# A nanobody against the ribosomal silencing factor RsfS

A phenylalanine on a helix of the bacterial ribosomal silencing factor RsfS lay at the centre of this binding site, with tyrosines nearby and a tryptophan on an adjoining strand. The binder was a 123-residue nanobody, numbered sequentially rather than by an antibody scheme. Every structure described here, and every gain or loss, was computed rather than measured.

Target sequence: MSHLAAKKTKSKTSKELALLCAKLALDKKAFNLRLMDIRPWKGLHDYVLICSSTSFKHAQTIADHILETFKTHENILPVGLEGYESGKWILVDFHGVIIHVFYEYIREFYDLEGLWNEAPEVSIPKSYRK

Starting nanobody: QVQLQESGGGLVQAGGSLRLSCAASGRTSSLYKSGWFRQAPGKEREFVTAIIWADGYANYADSVKGRFTISRDNAKNTAYLQMNSLKPEDTAVYYCAGMEYIGNSPTDFELYWGQGTQVTVSS

This is the structural model for those sequences.
Amino acid sequence: MSHLAAKKTKSKTSKELALLCAKLALDKKAFNLRLMDIRPWKGLHDYVLICSSTSFKHAQTIADHILETFKTHENILPVGLEGYESGKWILVDFHGVIIHVFYEYIREFYDLEGLWNEAPEVSIPKSYRK
Amino acid sequence: QVQLQESGGGLVQAGGSLRLSCAASGRTSSLYKSGWFRQAPGKEREFVTAIIWADGYANYADSVKGRFTISRDNAKNTAYLQMNSLKPEDTAVYYCAGMEYIGNSPTDFELYWGQGTQVTVSS
């Protein structure tokens, strides 16, 4: 194996991991995705993904897919996981990327994204939506 | 643990007004937010408006901004939706919703729904 090939498989940036989360959420039919660059807020995270589910179980399915893929393909475990058992609002924290999976009515009601209403959005490739 | 009782629906002509009420009872001390969703026949349920009990901060769907006003009376545990300049497109079942924190984490909450009240706006 070449030195260059090994370098290509090593690490992903926080942005690349955030985009992977968006792809994985879409693979499980999450909707109303917003991916935001929150580095200017100088908090603990670089990127926030917010997405919706149609049911509590659907939210768990989305979270499971992200968690399993990160564990098996990226060798990354979350530093935080909240709300999984209820499925109403699941928070998955991968340090540079944090993901919020909301049951749809909870999301609109809570209005979490009002915290970053001026944050730049990261474009999600259209190919992920098919 | 929280019960929501809606009232105030009915039939009104276009351009008219209605006021909906949503009275909360039971364990209401932890209510964070209340609001309304609506569902027209053959359409998905959609967000209308919500208000934070503590400070009265409100947000509105674009389709109702400037026509609808949400308010609350903390002493009566009741939220109100004033609907002015009603259009036939506002015809729907209106559902009151409430959100209560039940633990220390922001993800530890319950969502309560009222039974729905019909609003019909005739042309």

At the start, the target's F109 was surrounded by the binder's K33, F37, A50, A97, M99 and L111. The binder's framework covered target Y105 and E108, while its CDR3 loop reached across to target E82, K88 and W89.

## Step 1: N59→V, Y101→W and L111→T

The binder's N59, in CDR2, grazed target E108 and D111. In CDR3, Y101 hydrogen-bonded to target Y110 and lay against it, and L111 rested on target I106 and F109.

The variant came out far behind the start in the prediction, with no reliable placement on the target. A small, polar threonine may have covered the hydrophobic helix face poorly, though any of the edits could have been responsible.

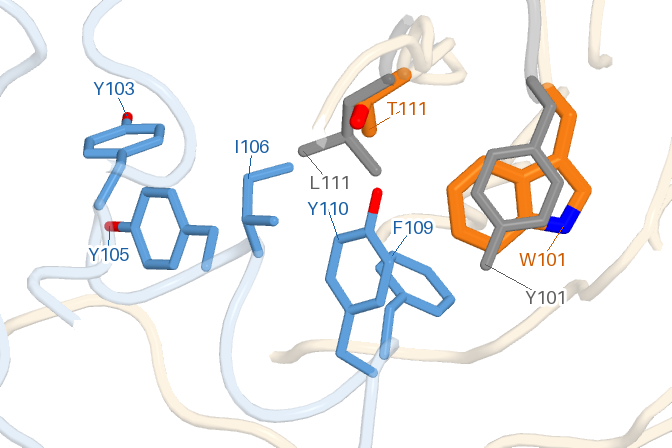
Binder edits L111→T and Y101→W near target I106, F109 and Y110, with old side chains gray, new ones orange and target residues blue. The close-ups each come from a single predicted structure, whose polar contacts are dashed; the text goes by what most predictions agree on, which may be fewer bonds.

## Step 2: G35→N and Y101→F

The binder's G35, in CDR1, just brushed target F109, and Y101 had its hydrogen bond to target Y110.

The prediction put this pair far behind, and no trustworthy complex emerged. Asparagine may have crowded the target's ring, while phenylalanine lacked the tyrosine's hydroxyl. Their effects could not be separated.

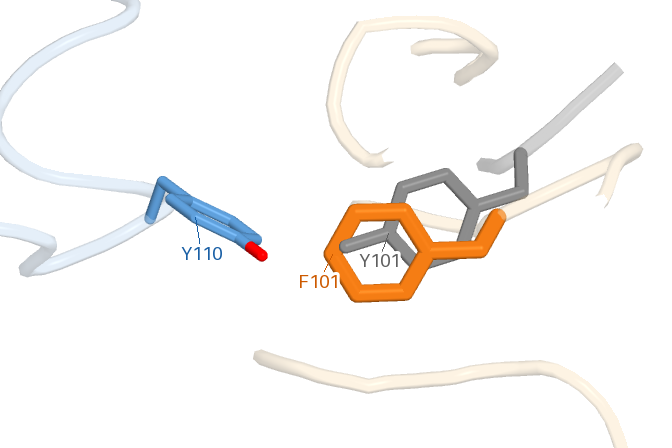
Binder edit Y101→F beside target Y110.

## Step 3: Y32→E and L111→F

The binder's Y32, in CDR1, had no lasting contact with the target, whereas L111 sat against target I106 and F109.

This design came out ahead in the prediction and became the running best, keeping both edits. E32 made no consistent contact at this stage, and F111 met the same partners as the leucine. A broader, aromatic side chain plausibly filled that hydrophobic patch better, although E32 may have contributed.

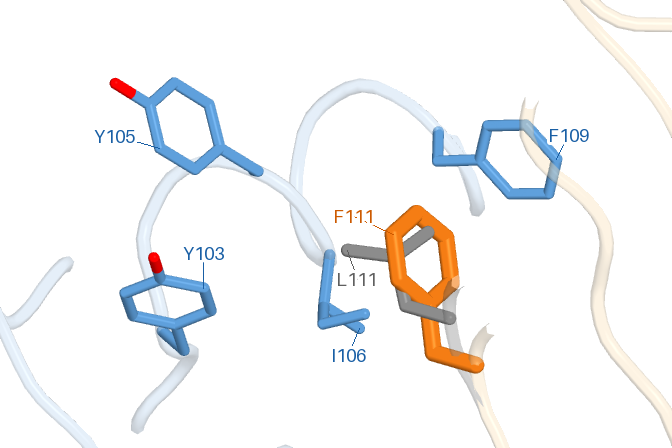
Binder edit L111→F among target Y103, Y105, I106 and F109.

## Step 4: N59→L and S105→V

In the running best, binder N59 lay against target D111, and S105 in CDR3 hydrogen-bonded to target E82.

The variant fell far behind in the prediction and could not be docked with confidence. Both edits put a nonpolar side chain beside a target carboxylate, probably a poor exchange for groups able to donate hydrogen bonds.

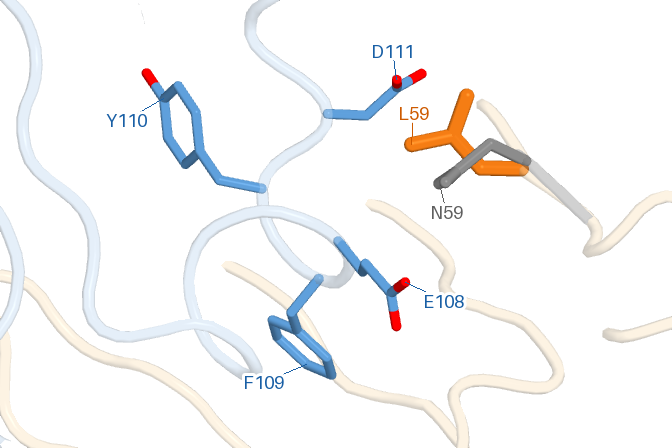
Binder edit N59→L near target E108 and D111, with the variant laid onto the earlier design's pose.

## Step 5: A97→Y and F111→V

The binder's A97, at the base of CDR3, touched target F109, and F111 covered both that ring and target I106.

Together the edits came out far behind in the prediction, leaving the binding mode unresolved. Tyrosine may have taken space the target's ring needed, and valine, like threonine earlier, may have been too short at position 111.

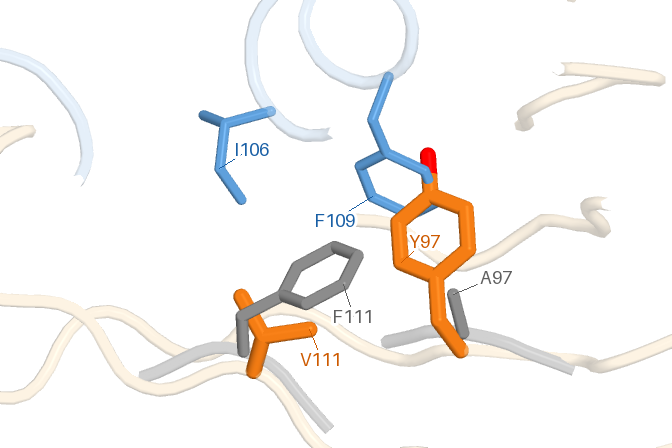
Binder edits F111→V and A97→Y by target I106 and F109, with the variant superposed on the earlier design's pose.

## Step 6: G35→P and E110→M

Binder G35 lay at the edge of contact with target F109, while E110 in CDR3 formed a salt bridge with target K88.

The result was far behind in the prediction, without a dependable pose. Methionine could not supply the charge for that bridge, and proline may have distorted the strand beside the target's ring.

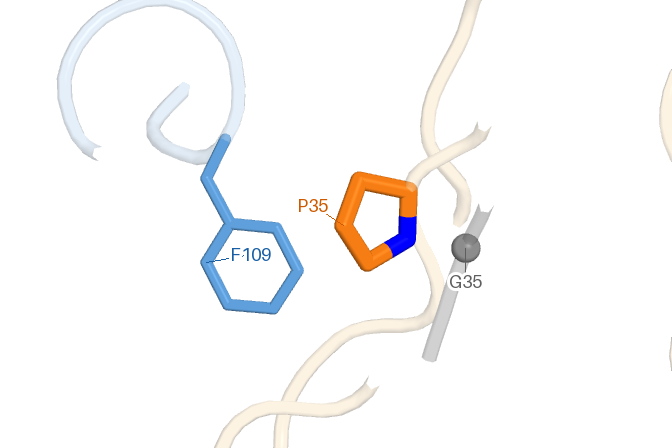
Binder edit G35→P next to target F109.

## Step 7: G35→I, A50→K and S105→Y

The binder's G35 skimmed target F109, A50 in CDR2 pressed against it, and S105 hydrogen-bonded to target E82.

In the prediction this combination finished far behind, and its position on the target was uncertain. Isoleucine and a charged lysine probably overfilled the space around the ring, though the loss of the serine may also have mattered.

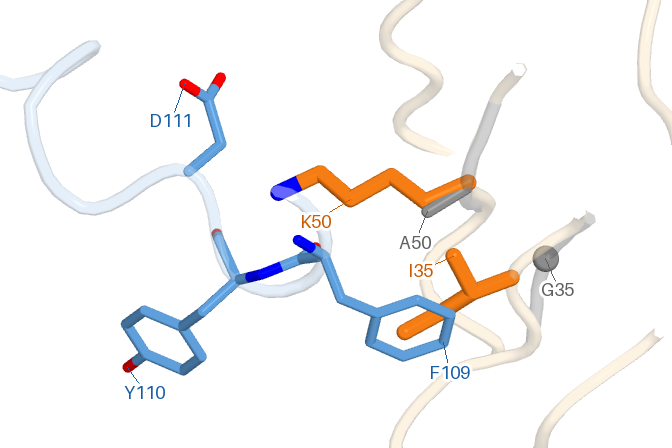
Binder edits A50→K and G35→I near target F109, Y110 and D111, with the variant placed in the earlier design's pose.

## Step 8: A50→G and A97→P

Both binder alanines touched target F109 with their methyl groups.

The pair came out far behind in the prediction and yielded no convincing complex. Glycine removed a small hydrophobic surface, and proline removed a backbone hydrogen-bond donor from a strand. The pocket may therefore have depended on exact shape as well as free space.

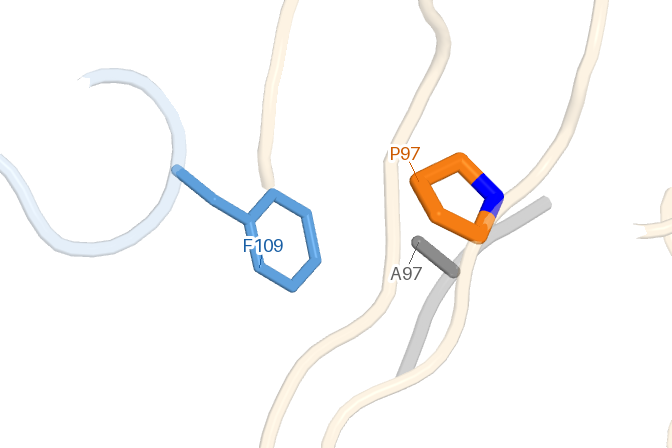
Binder edit A97→P beside target F109.

## Step 9: I52→T and Y101→P

The binder's I52, in CDR2, had no regular target partner, and Y101 by now only grazed target Y110.

The variant came out ahead in the prediction, and both edits joined the running best. Neither new residue held a contact, but hydrogen bonds appeared from binder Y57 to target D111 and from binder N59 to the backbone of target E108. The benefit was probably indirect, perhaps through loop shape. The tyrosine proved dispensable here, so its lost hydrogen bond was a doubtful explanation for steps 1 and 2.

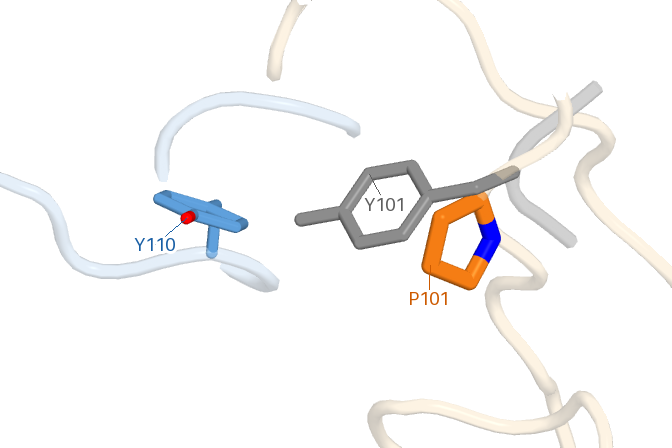
Binder edit Y101→P near target Y110.

## Step 10: K33→G and P106→L

Binder K33, in CDR1, lay along target F109 and Y110, and P106 in CDR3 rested on target W89.

The prediction left this design far behind. G33 scarcely reached target F109, while L106 kept the contact with W89 and added a backbone hydrogen bond to target Y110. Other contacts formed, but binder F47 lost target F109 and binder N59 lost target D111. Removing the lysine's long chain likely opened one wall of the pocket, and losing proline may have loosened CDR3.

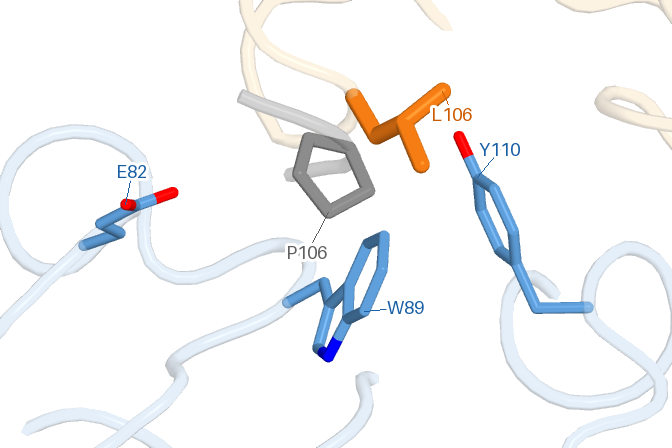
Binder edit P106→L with target E82, W89 and Y110.

## Step 11: S105→Y and F109→G

The binder's S105 hydrogen-bonded to target E82. The binder's own F109, in CDR3, nestled among target K88, W89 and I106 and made a backbone hydrogen bond to K88.

This variant came out behind in the prediction. The new tyrosine found no stable partner, and G109 retained only the backbone bond. Binder P106 and T107 also left target W89, suggesting that the phenylalanine had helped seat the loop. New contacts from binder I102 to target I106 and binder F111 to target Y105 apparently did not compensate.

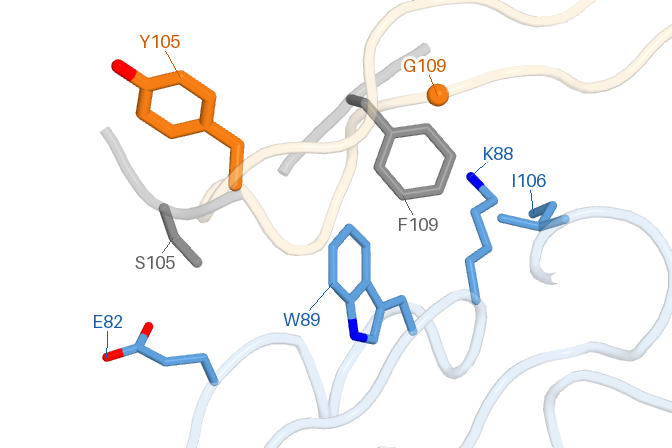
Binder edits F109→G and S105→Y near target E82, K88, W89 and I106.

## Step 12: G98→D, I102→T and N104→P

Of these binder CDR3 residues, G98 lightly touched target F109, while I102 and N104 had no persistent contacts.

The trio came out ahead in the prediction and was carried into the running best. D98 still only brushed the ring, and T102 and P104 stayed clear of the target, but binder M99 now reached target I106. The edited residues' contacts did not explain the gain; a better-shaped CDR3 was one possibility.

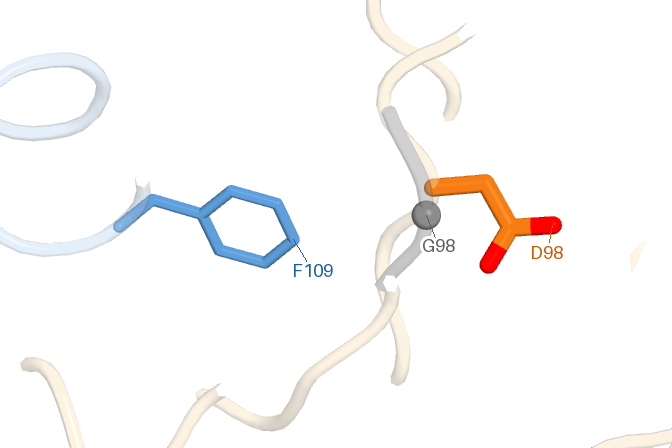
Binder edit G98→D near target F109.

## Step 13: G35→S and A50→Y

Binder G35 made marginal contact with target F109, and A50 sat directly against it.

The design landed far behind in the prediction. S35 touched the ring more fully, but Y50 only skimmed target E108, F109 and D111. Binder F37 gained target E108, while binder K33 lost target Y110, F47 lost target F109, and N59 lost its bond to the target's E108 backbone. The added bulk probably shifted the helix in its seat.

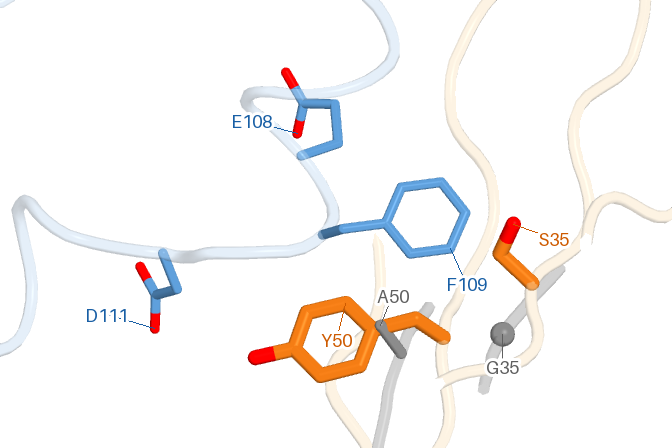
Binder edits A50→Y and G35→S by target E108, F109 and D111.

## Step 14: D98→N, M99→L and T107→N

Binder D98 grazed target F109, and M99 spanned target I106, F109 and Y110. Binder T107 lay against target E82 and W89 and hydrogen-bonded to the backbone of target G83.

These edits came out behind in the prediction. N98 made no regular contact, and L99 no longer reached target I106. N107 stayed on target W89 and bonded to its backbone, but gave up E82 and G83. Contacts shifted elsewhere too, with binder K33 losing its bond to the target's Y110 backbone. Methionine's longer, flexible chain may have suited the helix better, though no edit was tested alone.

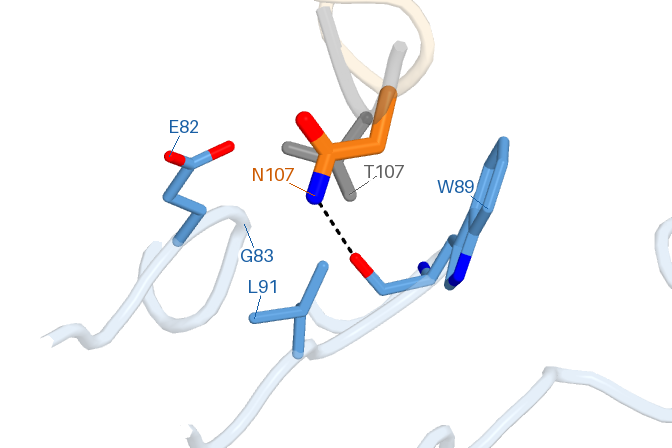
Binder edit T107→N among target E82, G83, W89 and L91.

## Step 15: E32→L, Y57→L and F109→I

Binder E32 now rested against target Y110, Y57 just reached target D111, and binder F109 touched target K88, W89 and I106.

The variant came out far behind in the prediction. Neither leucine held a contact, and I109 kept target K88 and I106 but missed W89. Despite gains elsewhere, binder K33 lost its packing with target Y110, and binder N59 lost target E108 and D111. As in step 11, an aromatic ring seemed the better partner for the tryptophan, though the leucines may have shared the cost.

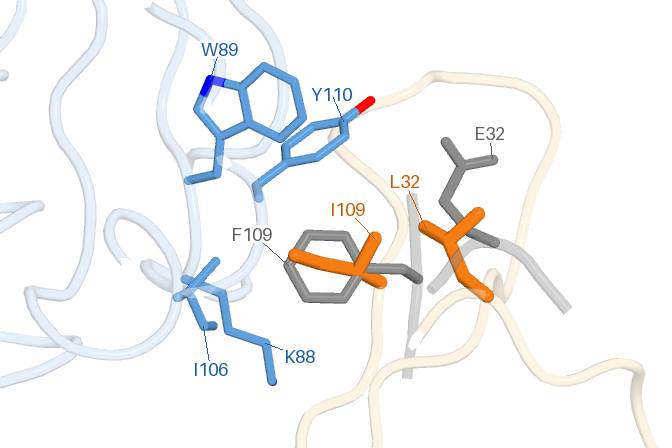
Binder edits F109→I and E32→L with target K88, W89, I106 and Y110.

## What this target wants from a binder

The best design overall came from step 12 and carried Y32→E, I52→T, G98→D, Y101→P, I102→T, N104→P and L111→F. It came out far ahead of the start in the prediction, with moderate confidence in its modelled interface.

Final nanobody: QVQLQESGGGLVQAGGSLRLSCAASGRTSSLEKSGWFRQAPGKEREFVTAITWADGYANYADSVKGRFTISRDNAKNTAYLQMNSLKPEDTAVYYCADMEPTGPSPTDFEFYWGQGTQVTVSS

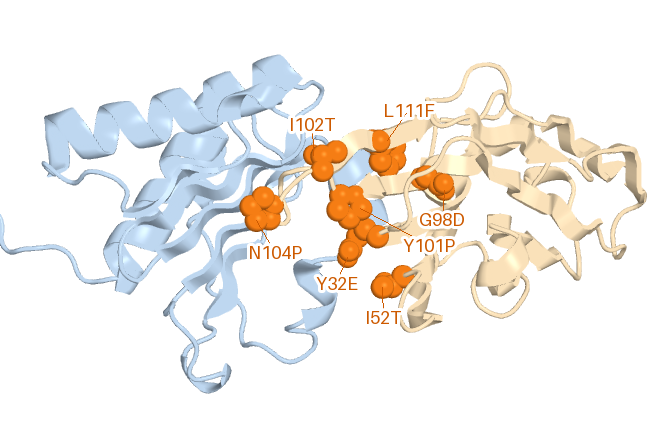
The whole final complex, with the target pale blue, the binder pale orange and side chains that differ from the start as orange spheres.

Because edits always came in groups, preferences at single positions remain inferences. The predictions favored a snug pocket for target F109, with small residues at binder G35, A50 and A97, long chains at K33 and M99, and aromatic rings at F37, F47 and F111. The binder's F37 and R45 also covered target Y105. Around target W89, the predictions favored keeping binder F109, P106 and T107.

At the rim they favored polar partners: binder N59 for the target's E108 backbone and D111, binder S105 for target E82, and binder E110 for target K88. Prolines at binder positions 101 and 104, away from direct contact, featured in designs that gained. Binder E44 sat near the like-charged target E104, an untested possible weakness.

The predictions argued against adding bulk or proline at binder positions 35, 50 and 97, shrinking the side chains at 33, 50, 109 and 111, and making the polar rim hydrophobic.